Mutations in a minibinder against an SprT-like protein

The target was the SprT-like domain-containing protein from Salinispora arenicola.

Target sequence: MYPGYGDRLTWSMDRDGEFTLDGDGQELGRCTTTIHGDRPKTYRIQVLTFMRPLSFQQTLIHELTHALTHEFGIGDKPMIEGFCNYVAYLYLEHVRTSDFVRAAEAARAIQRMTENPNQAYGVNFRHIRDQLRLDPTQALDWFKSNG

Starting binder sequence: QDIVYEDGYKGDFEDIEDPENAKIYEIKISKIGKKIIAVPDYEEFKKYFTEEELEELEELEKEVIEYLKENILV

The two are predicted to dock like this:
Amino acid sequence: MYPGYGDRLTWSMDRDGEFTLDGDGQELGRCTTTIHGDRPKTYRIQVLTFMRPLSFQQTLIHELTHALTHEFGIGDKPMIEGFCNYVAYLYLEHVRTSDFVRAAEAARAIQRMTENPNQAYGVNFRHIRDQLRLDPTQALDWFKSNG
Amino acid sequence: QDIVYEDGYKGDFEDIEDPENAKIYEIKISKIGKKIIAVPDYEEFKKYFTEEELEELEELEKEVIEYLKENILV
């Protein structure tokens, strides 16, 4: 068994680094948080490669946000996936407004995220977006209280 | 003794350009707060990437981390 491979991942990697996509593989990234009693937490973040560069970044920032919530003592919240998508949305908006080469791709990624009918990824994301808009000041504190 | 949380992200196959050759890019985060210190996990995964692939992925990672530092962790 290789690092980053587990029962919940839909991909596998052999000893030579060859990946096999298991049927309808869907998990693009994972954040593993390990709490070592009173010692500092450790985080392992895994992201599937060979995605479009912006899709790689979208996945990475989503997973990094999981780590941020744990580091700031927020714990397991019902709207955690929506909040991680909200932070990814903020990055995509940054790209859309500041990088003319990737602006159209960023706009399409935002549209897909905004139109997602899933409760966790879509409905909860839109609720958080509507509460915080594009003002990330105190976003982590807001989520700790309201998430 | 250790408590482990695992948080996945589900996406679309349309985001994967070459699923037959996809690899897992992994980082360890050793410090968050004033700075995020992300260290690629070079133990077992480094040998599965060319140097060019690693440079590209590290640059994409850097852009994201700098955004978080400047806009979320203020």

All structures and effects on binding were predicted by a computer model, and none was measured.

The first mutant, I29V+K31I, was predicted to bind more tightly than the starting design. In the binder's second strand, Lys31 had made no lasting target contact, whereas Ile31 lay against the target's helical Ala67, Leu68 and Glu71, a partly nonpolar patch that plausibly suited it. Val29 kept the backbone hydrogen bond to target Tyr43 and still touched Ile45 and Leu64. Neither mutation was tested alone, and both entered the parent sequence.

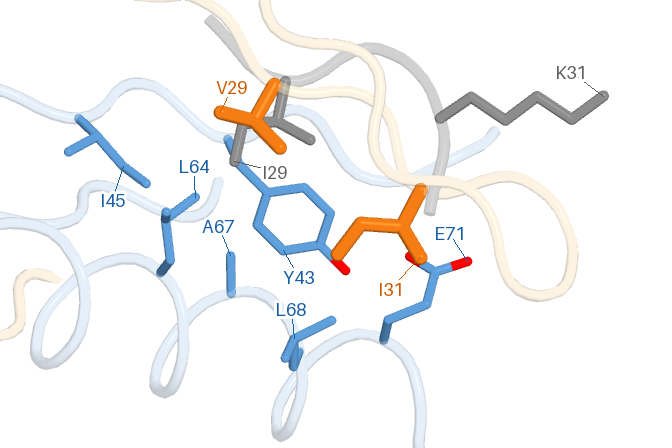
I29V+K31I, with old side chains gray, new ones orange, and target Tyr43, Ile45, Leu64, Ala67, Leu68 and Glu71 blue. Throughout, dashed lines are the polar contacts of just the one model drawn; some don't hold up in repeat predictions, and the text doesn't count them.

E14R+I31Q was predicted to diminish binding relative to this parent and was dropped. Polar Gln31 lost the contacts with target Ala67, Leu68 and Glu71. In a binder loop, Arg14 gave up a backbone hydrogen bond to target Arg52 and brought a positive charge near Arg112. Lost packing, repulsion or both could have been responsible.

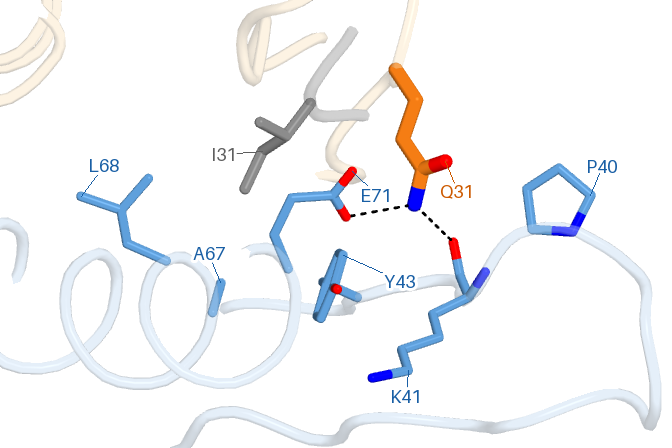
I31Q beside target Tyr43, Ala67, Leu68 and Glu71.

G11D+A22L+V29L was inferior by the score and was not kept. Asp11, in the binder's first strand, gained a salt bridge to target Arg112, while loop residue 22 remained peripheral. Leu29 added packing against target Tyr43, but binder Ile36 lost touch with target Leu68. The larger residue at 29 may have disturbed the fit nearby.

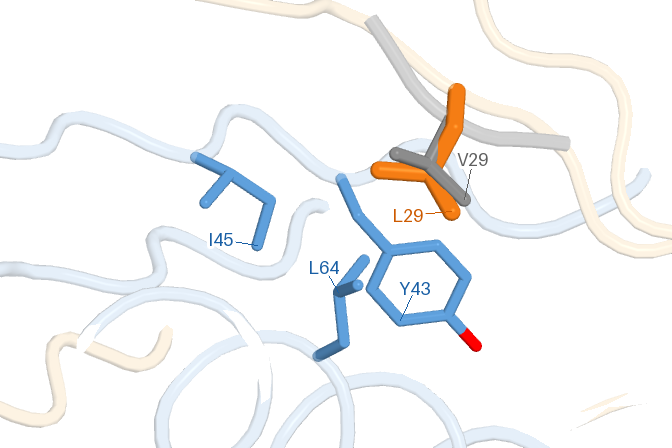
V29L with target Tyr43, Ile45 and Leu64.

D2G+D18E+F49D left predicted binding about the same, so the parent sequence stood. Among these binder loop positions, Gly2 lost contact with target Thr34 and His36, Asp49 lost the phenylalanine's contact with Thr49, and the longer Glu18 rested more fully against Phe50. These contacts were either minor or offset one another.

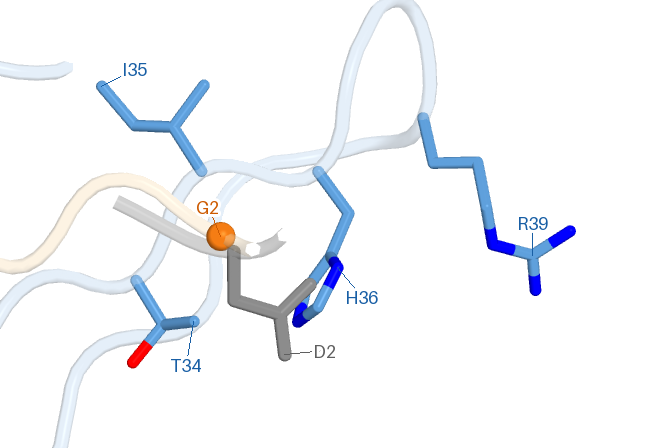
D2G near target Thr34, Ile35, His36 and Arg39.

I36L+F45L+V64A was predicted to boost binding and became the parent sequence. In the binder's second helix, Val64 had touched target Gln57, Leu60, Ile61 and Tyr91, whereas Ala64 reached only Ile61. Leu36, in the third strand, merely grazed target Leu68, where isoleucine had made firmer contact, and residue 45 in the first helix stayed off the interface. Binder Asp15 gained contact with target Met51, but contacts mostly thinned and did not explain the gain. A change in the binder's internal packing was one possibility.

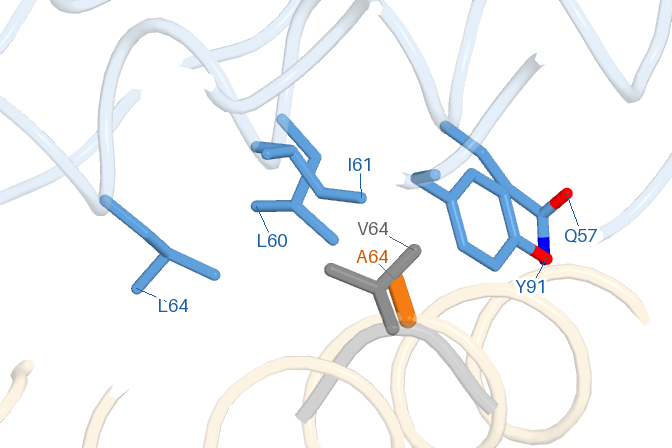
V64A among target Gln57, Leu60, Ile61, Leu64 and Tyr91.

Q1G+Y25F+E61L was computed to be neutral against the new parent and was not adopted. In the binder's second strand, Phe25 preserved the backbone bond to target Val47 and the contact with Phe56, neither of which needed a hydroxyl. Leu61, in the second helix, met target Leu60 as glutamate had, and residue 1 stayed marginal.

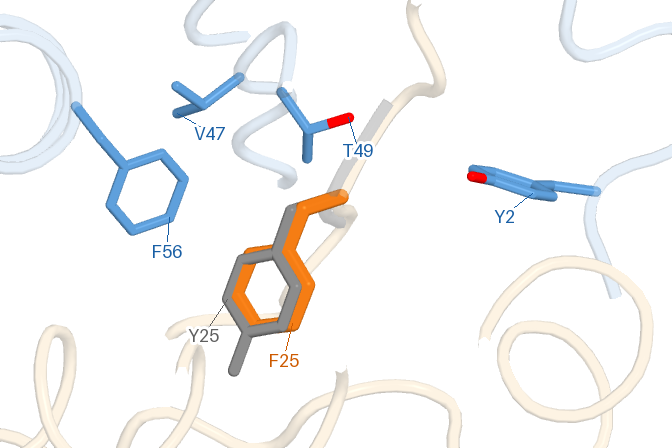
Y25F with target Tyr2, Val47, Thr49 and Phe56.

N21H+E26M made little difference by the score and was set aside. Binder Glu26, in the second strand, had formed a salt bridge with target Arg44 and a hydrogen bond with Gln46. Methionine exchanged these for packing against Met13 and Gln46, perhaps an even trade. The binder's loop residue 21 still touched target Phe50.

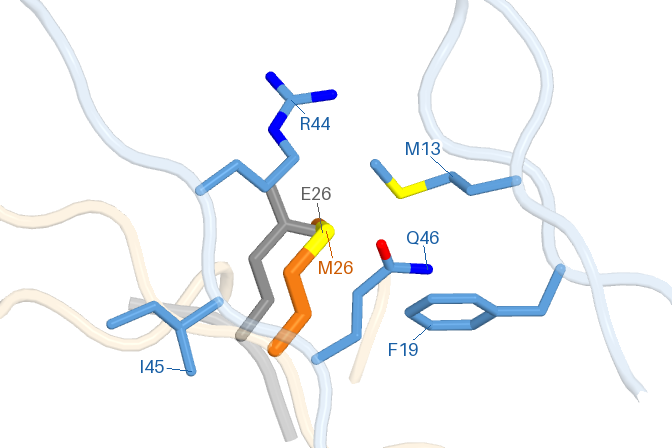
E26M beside target Met13, Phe19, Arg44 and Gln46.

I3E+D7E was predicted to bind about as well as the parent sequence, which was retained. Both first-strand residues kept their backbone bonds, to target Ile35 and Cys31 respectively. The longer Glu7 hydrogen-bonded to target His66 as well as His70 and no longer sat close to the like charge of Glu81, yet the pair brought no net benefit.

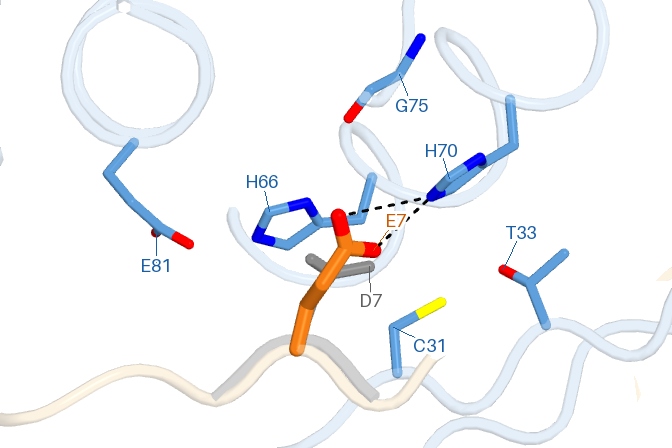
D7E with target Cys31, His66, His70 and Glu81.

E14D+N71T had no appreciable computed effect and was not carried forward. Binder residue 14 bonded to target Arg52 through its backbone, which the shorter aspartate could still do. Residue 71, in the second helix, only brushed target Pro136 in either form, although binder Leu73 lost contact with target Phe72.

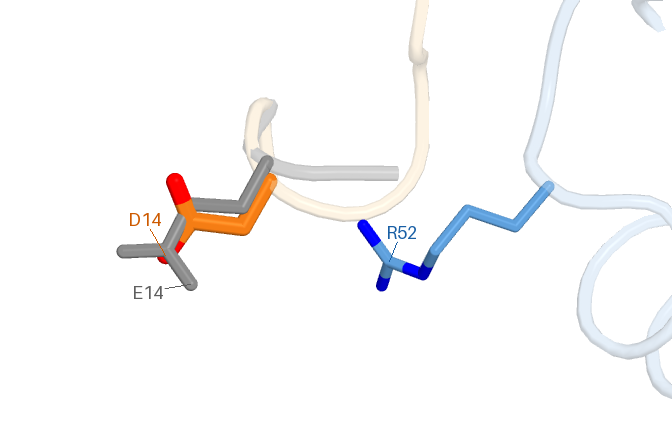
E14D next to target Arg52.

F13H+N21M+I27Y was predicted to impair binding severely and was rejected. In the binder's second strand, Ile27 had lain against target Ile45; Tyr27 kept that contact and its backbone bond while also reaching Leu60. In the loop, His13 lost a faint contact with target Gln26, and Met21 stayed on Phe50. A bulky ring with a polar tip may have fitted poorly among the aliphatic residues around position 27, but the contacts alone did not account for so large a loss.

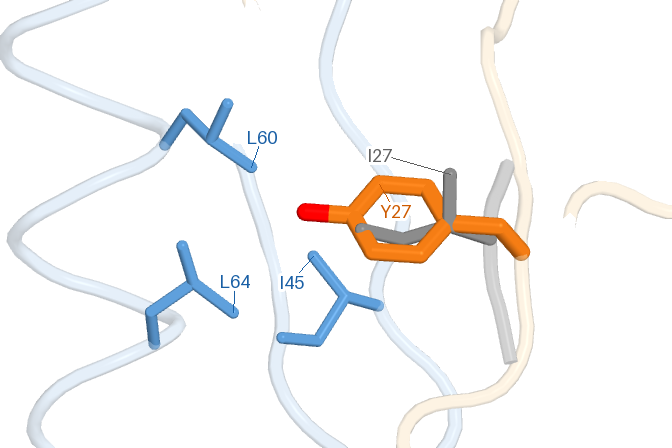
I27Y among target Ile45, Leu60 and Leu64.

E61L+A64P was level with the parent by the score and did not replace it. Binder Leu61 touched target Phe56 as well as Leu60, and Pro64 recovered the contacts with Gln57, Leu60 and Tyr91 that valine had once made. Binder Tyr67, however, lost its hydrogen bond to the backbone of target Leu90. Proline tends to strain helices, which may have cancelled any gain from packing.

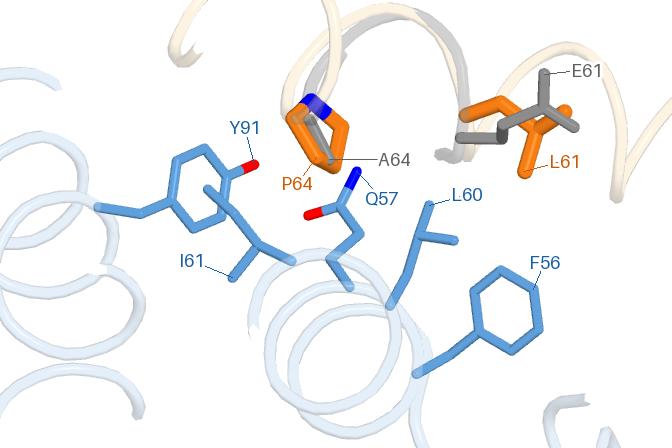
E61L+A64P with target Phe56, Gln57, Leu60, Ile61 and Tyr91.

With I3A+D12F, predicted binding hardly changed, and the parent was kept. Binder Ala3 maintained the backbone bond to target Ile35 and also nestled against it. In the loop, Phe12 traded the aspartate's salt bridge with target Arg112 for contact with Asp-free surface at Asn116, suggesting that this charge pair was replaceable.

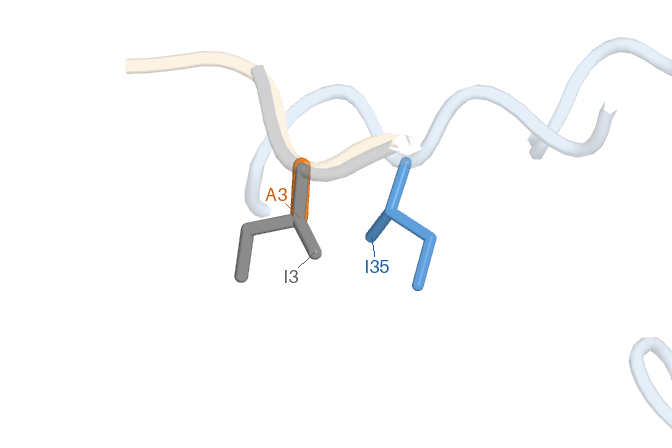
I3A beside target Ile35.

K10E+F13T+I24H was computed to be roughly neutral and was passed over. In the binder's second strand, Ile24 had touched target Met13, Gly17, Glu18, Phe19 and Gln46, whereas histidine lay along Gln46, Val47 and Leu48. Glu10 held on to target Tyr121 but lost Gly25 and Gln26, and residue 13 remained peripheral. A new salt bridge between binder Glu6 and target Arg30 may have offset the losses.

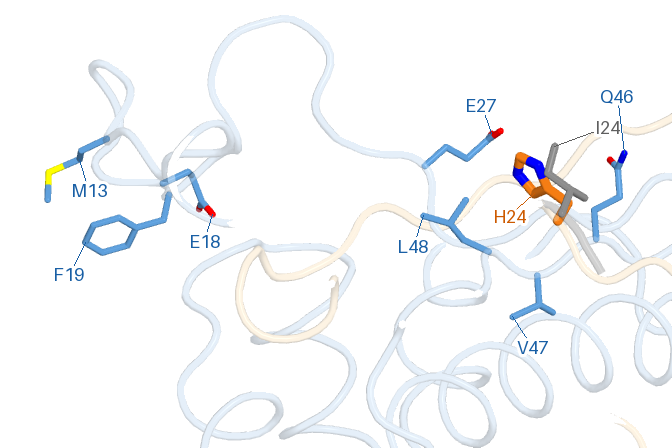
I24H with target Met13, Glu18, Phe19, Gln46, Val47 and Leu48.

I3Y+E26N+I31A was predicted to bind far more weakly and was discarded. Binder Ala31 retained contact with target Glu71 but no longer reached Ala67 or Leu68. Asn26 hydrogen-bonded to target Arg44 and Gln46 without the salt bridge, and Tyr3 kept the backbone bond to Ile35. Because other mutants had tolerated changes at 3 and 26, the lost nonpolar packing at 31 was the likeliest cause, though it was not isolated.

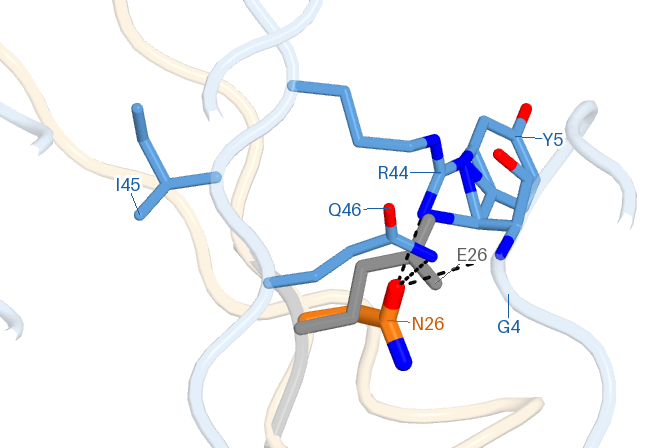
E26N near target Arg44, Ile45 and Gln46.

A22M+Y67S neither improved nor impaired predicted binding, leaving the parent in place. Binder Ala22 had touched target Leu48, while the longer methionine reached Tyr2, Trp11, Phe19 and Phe50. In the second helix, Ser67 kept contact with target Tyr91 but lost Leu90 and His94. A gain in the aromatic cluster may have balanced a loss along the helix.

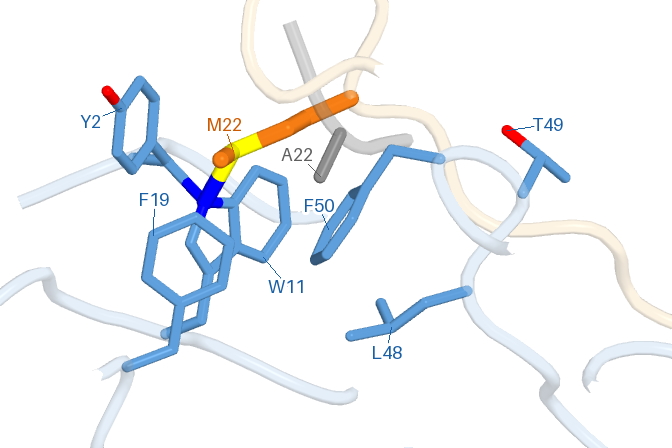
A22M among target Tyr2, Trp11, Phe19, Leu48 and Phe50.

E17L+E61L scored about the same as the parent and was not taken up. In the binder loop, Leu17 reproduced the glutamate's backbone bond to target Phe50 and its contacts with Met51 and Arg52, while Leu61 again met target Leu60. Neither position appeared to need its charge.

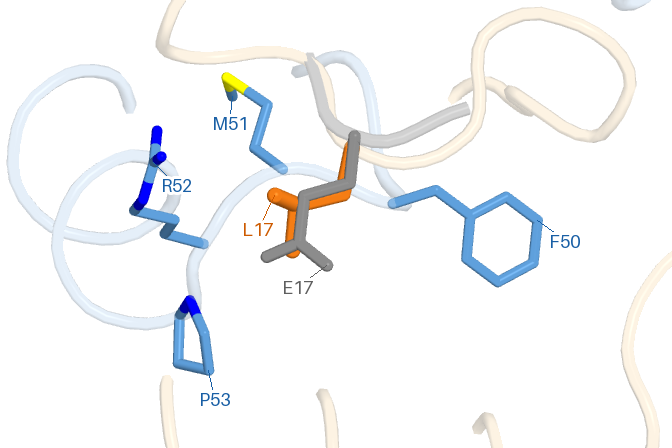
E17L with target Phe50, Met51, Arg52 and Pro53.

E17L+Y25F+V29I was computed to be unfavorable and was dropped. Binder Ile29 added contact with target Ile45 and Phe25 kept the tyrosine's contacts, but the loop lost its backbone hydrogen bonds from residue 17 to target Phe50 and from Glu14 to Arg52. Since E17L and Y25F had each appeared in neutral mutants, the larger residue at 29 was the main suspect, although a combined effect remained possible.

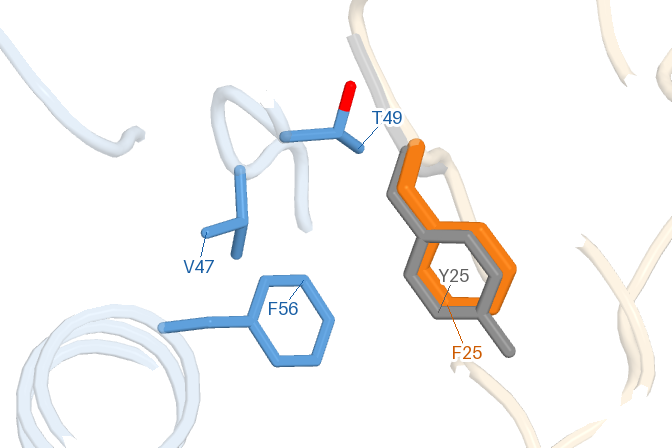
Y25F beside target Val47, Thr49 and Phe56.

Y5H+F13W+E17D was predicted to leave binding essentially unchanged and was not kept. The large ring of binder Trp13 reached target Phe19, Gln26, Leu28 and Leu48, where phenylalanine had only skimmed Gln26. His5 lost contact with target Ile35, and Asp17 with Met51 and Arg52, though both kept their backbone bonds. Gains and losses may have cancelled.

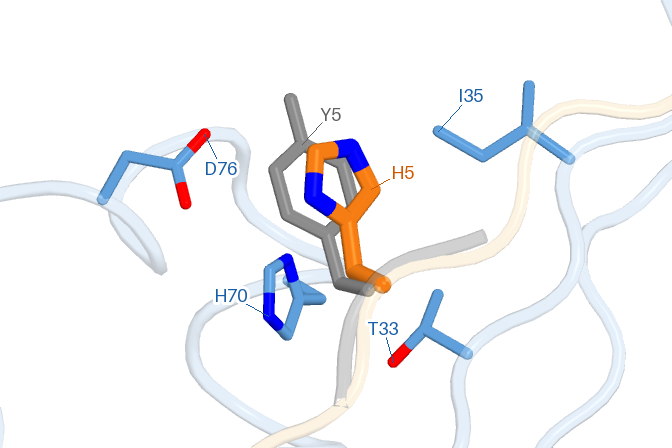
Y5H with target Thr33, Ile35, His70 and Asp76.

The best design overall was I29V+K31I+I36L+F45L+V64A, which was far superior to the start by the score and had a confidently predicted interface.

Final binder sequence: QDIVYEDGYKGDFEDIEDPENAKIYEIKVSIIGKKLIAVPDYEELKKYFTEEELEELEELEKEAIEYLKENILV

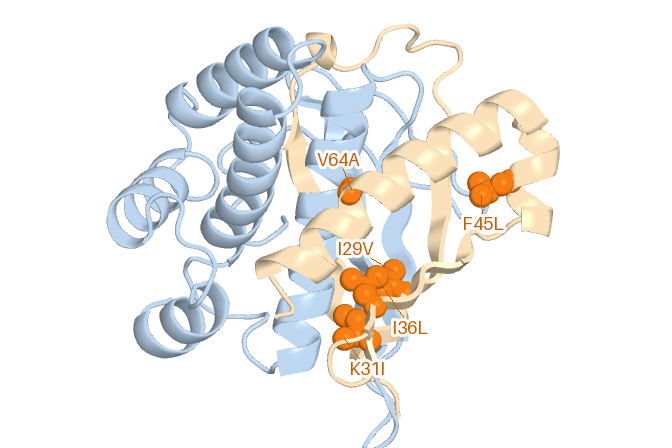
The final complex, with the target pale blue, the binder pale orange and the mutated side chains as orange spheres.

The predictions favored a binder held by backbone hydrogen bonds along two strands and the loop between them. Binder residues 3, 5, 7, 9 and 11 paired with the target between Gln26 and Ile35, residues 15 and 17 with Arg52 and Phe50, and residues 23, 25, 27 and 29 between Tyr43 and Thr49. Binder Tyr9 and the second helix's Leu57, Leu60, Leu68 and Ile72 supplied aromatic and aliphatic packing, although they were never varied.

The clearest side-chain preferences, all inferred from combined mutations, lay in the binder's second strand: isoleucine at 27 against target Ile45, a compact valine at 29 against Leu64, and isoleucine at 31 over Ala67 and Leu68. Binder Leu36, Leu45 and Ala64 were favored as a set, while positions 3, 12, 24 and 61 tolerated quite different side chains, and extra contacts or salt bridges did not reliably help. The predictions argued against tyrosine at 27, leucine or isoleucine at 29, a small or polar residue at 31, and possibly a positive charge at 14, near target Arg112.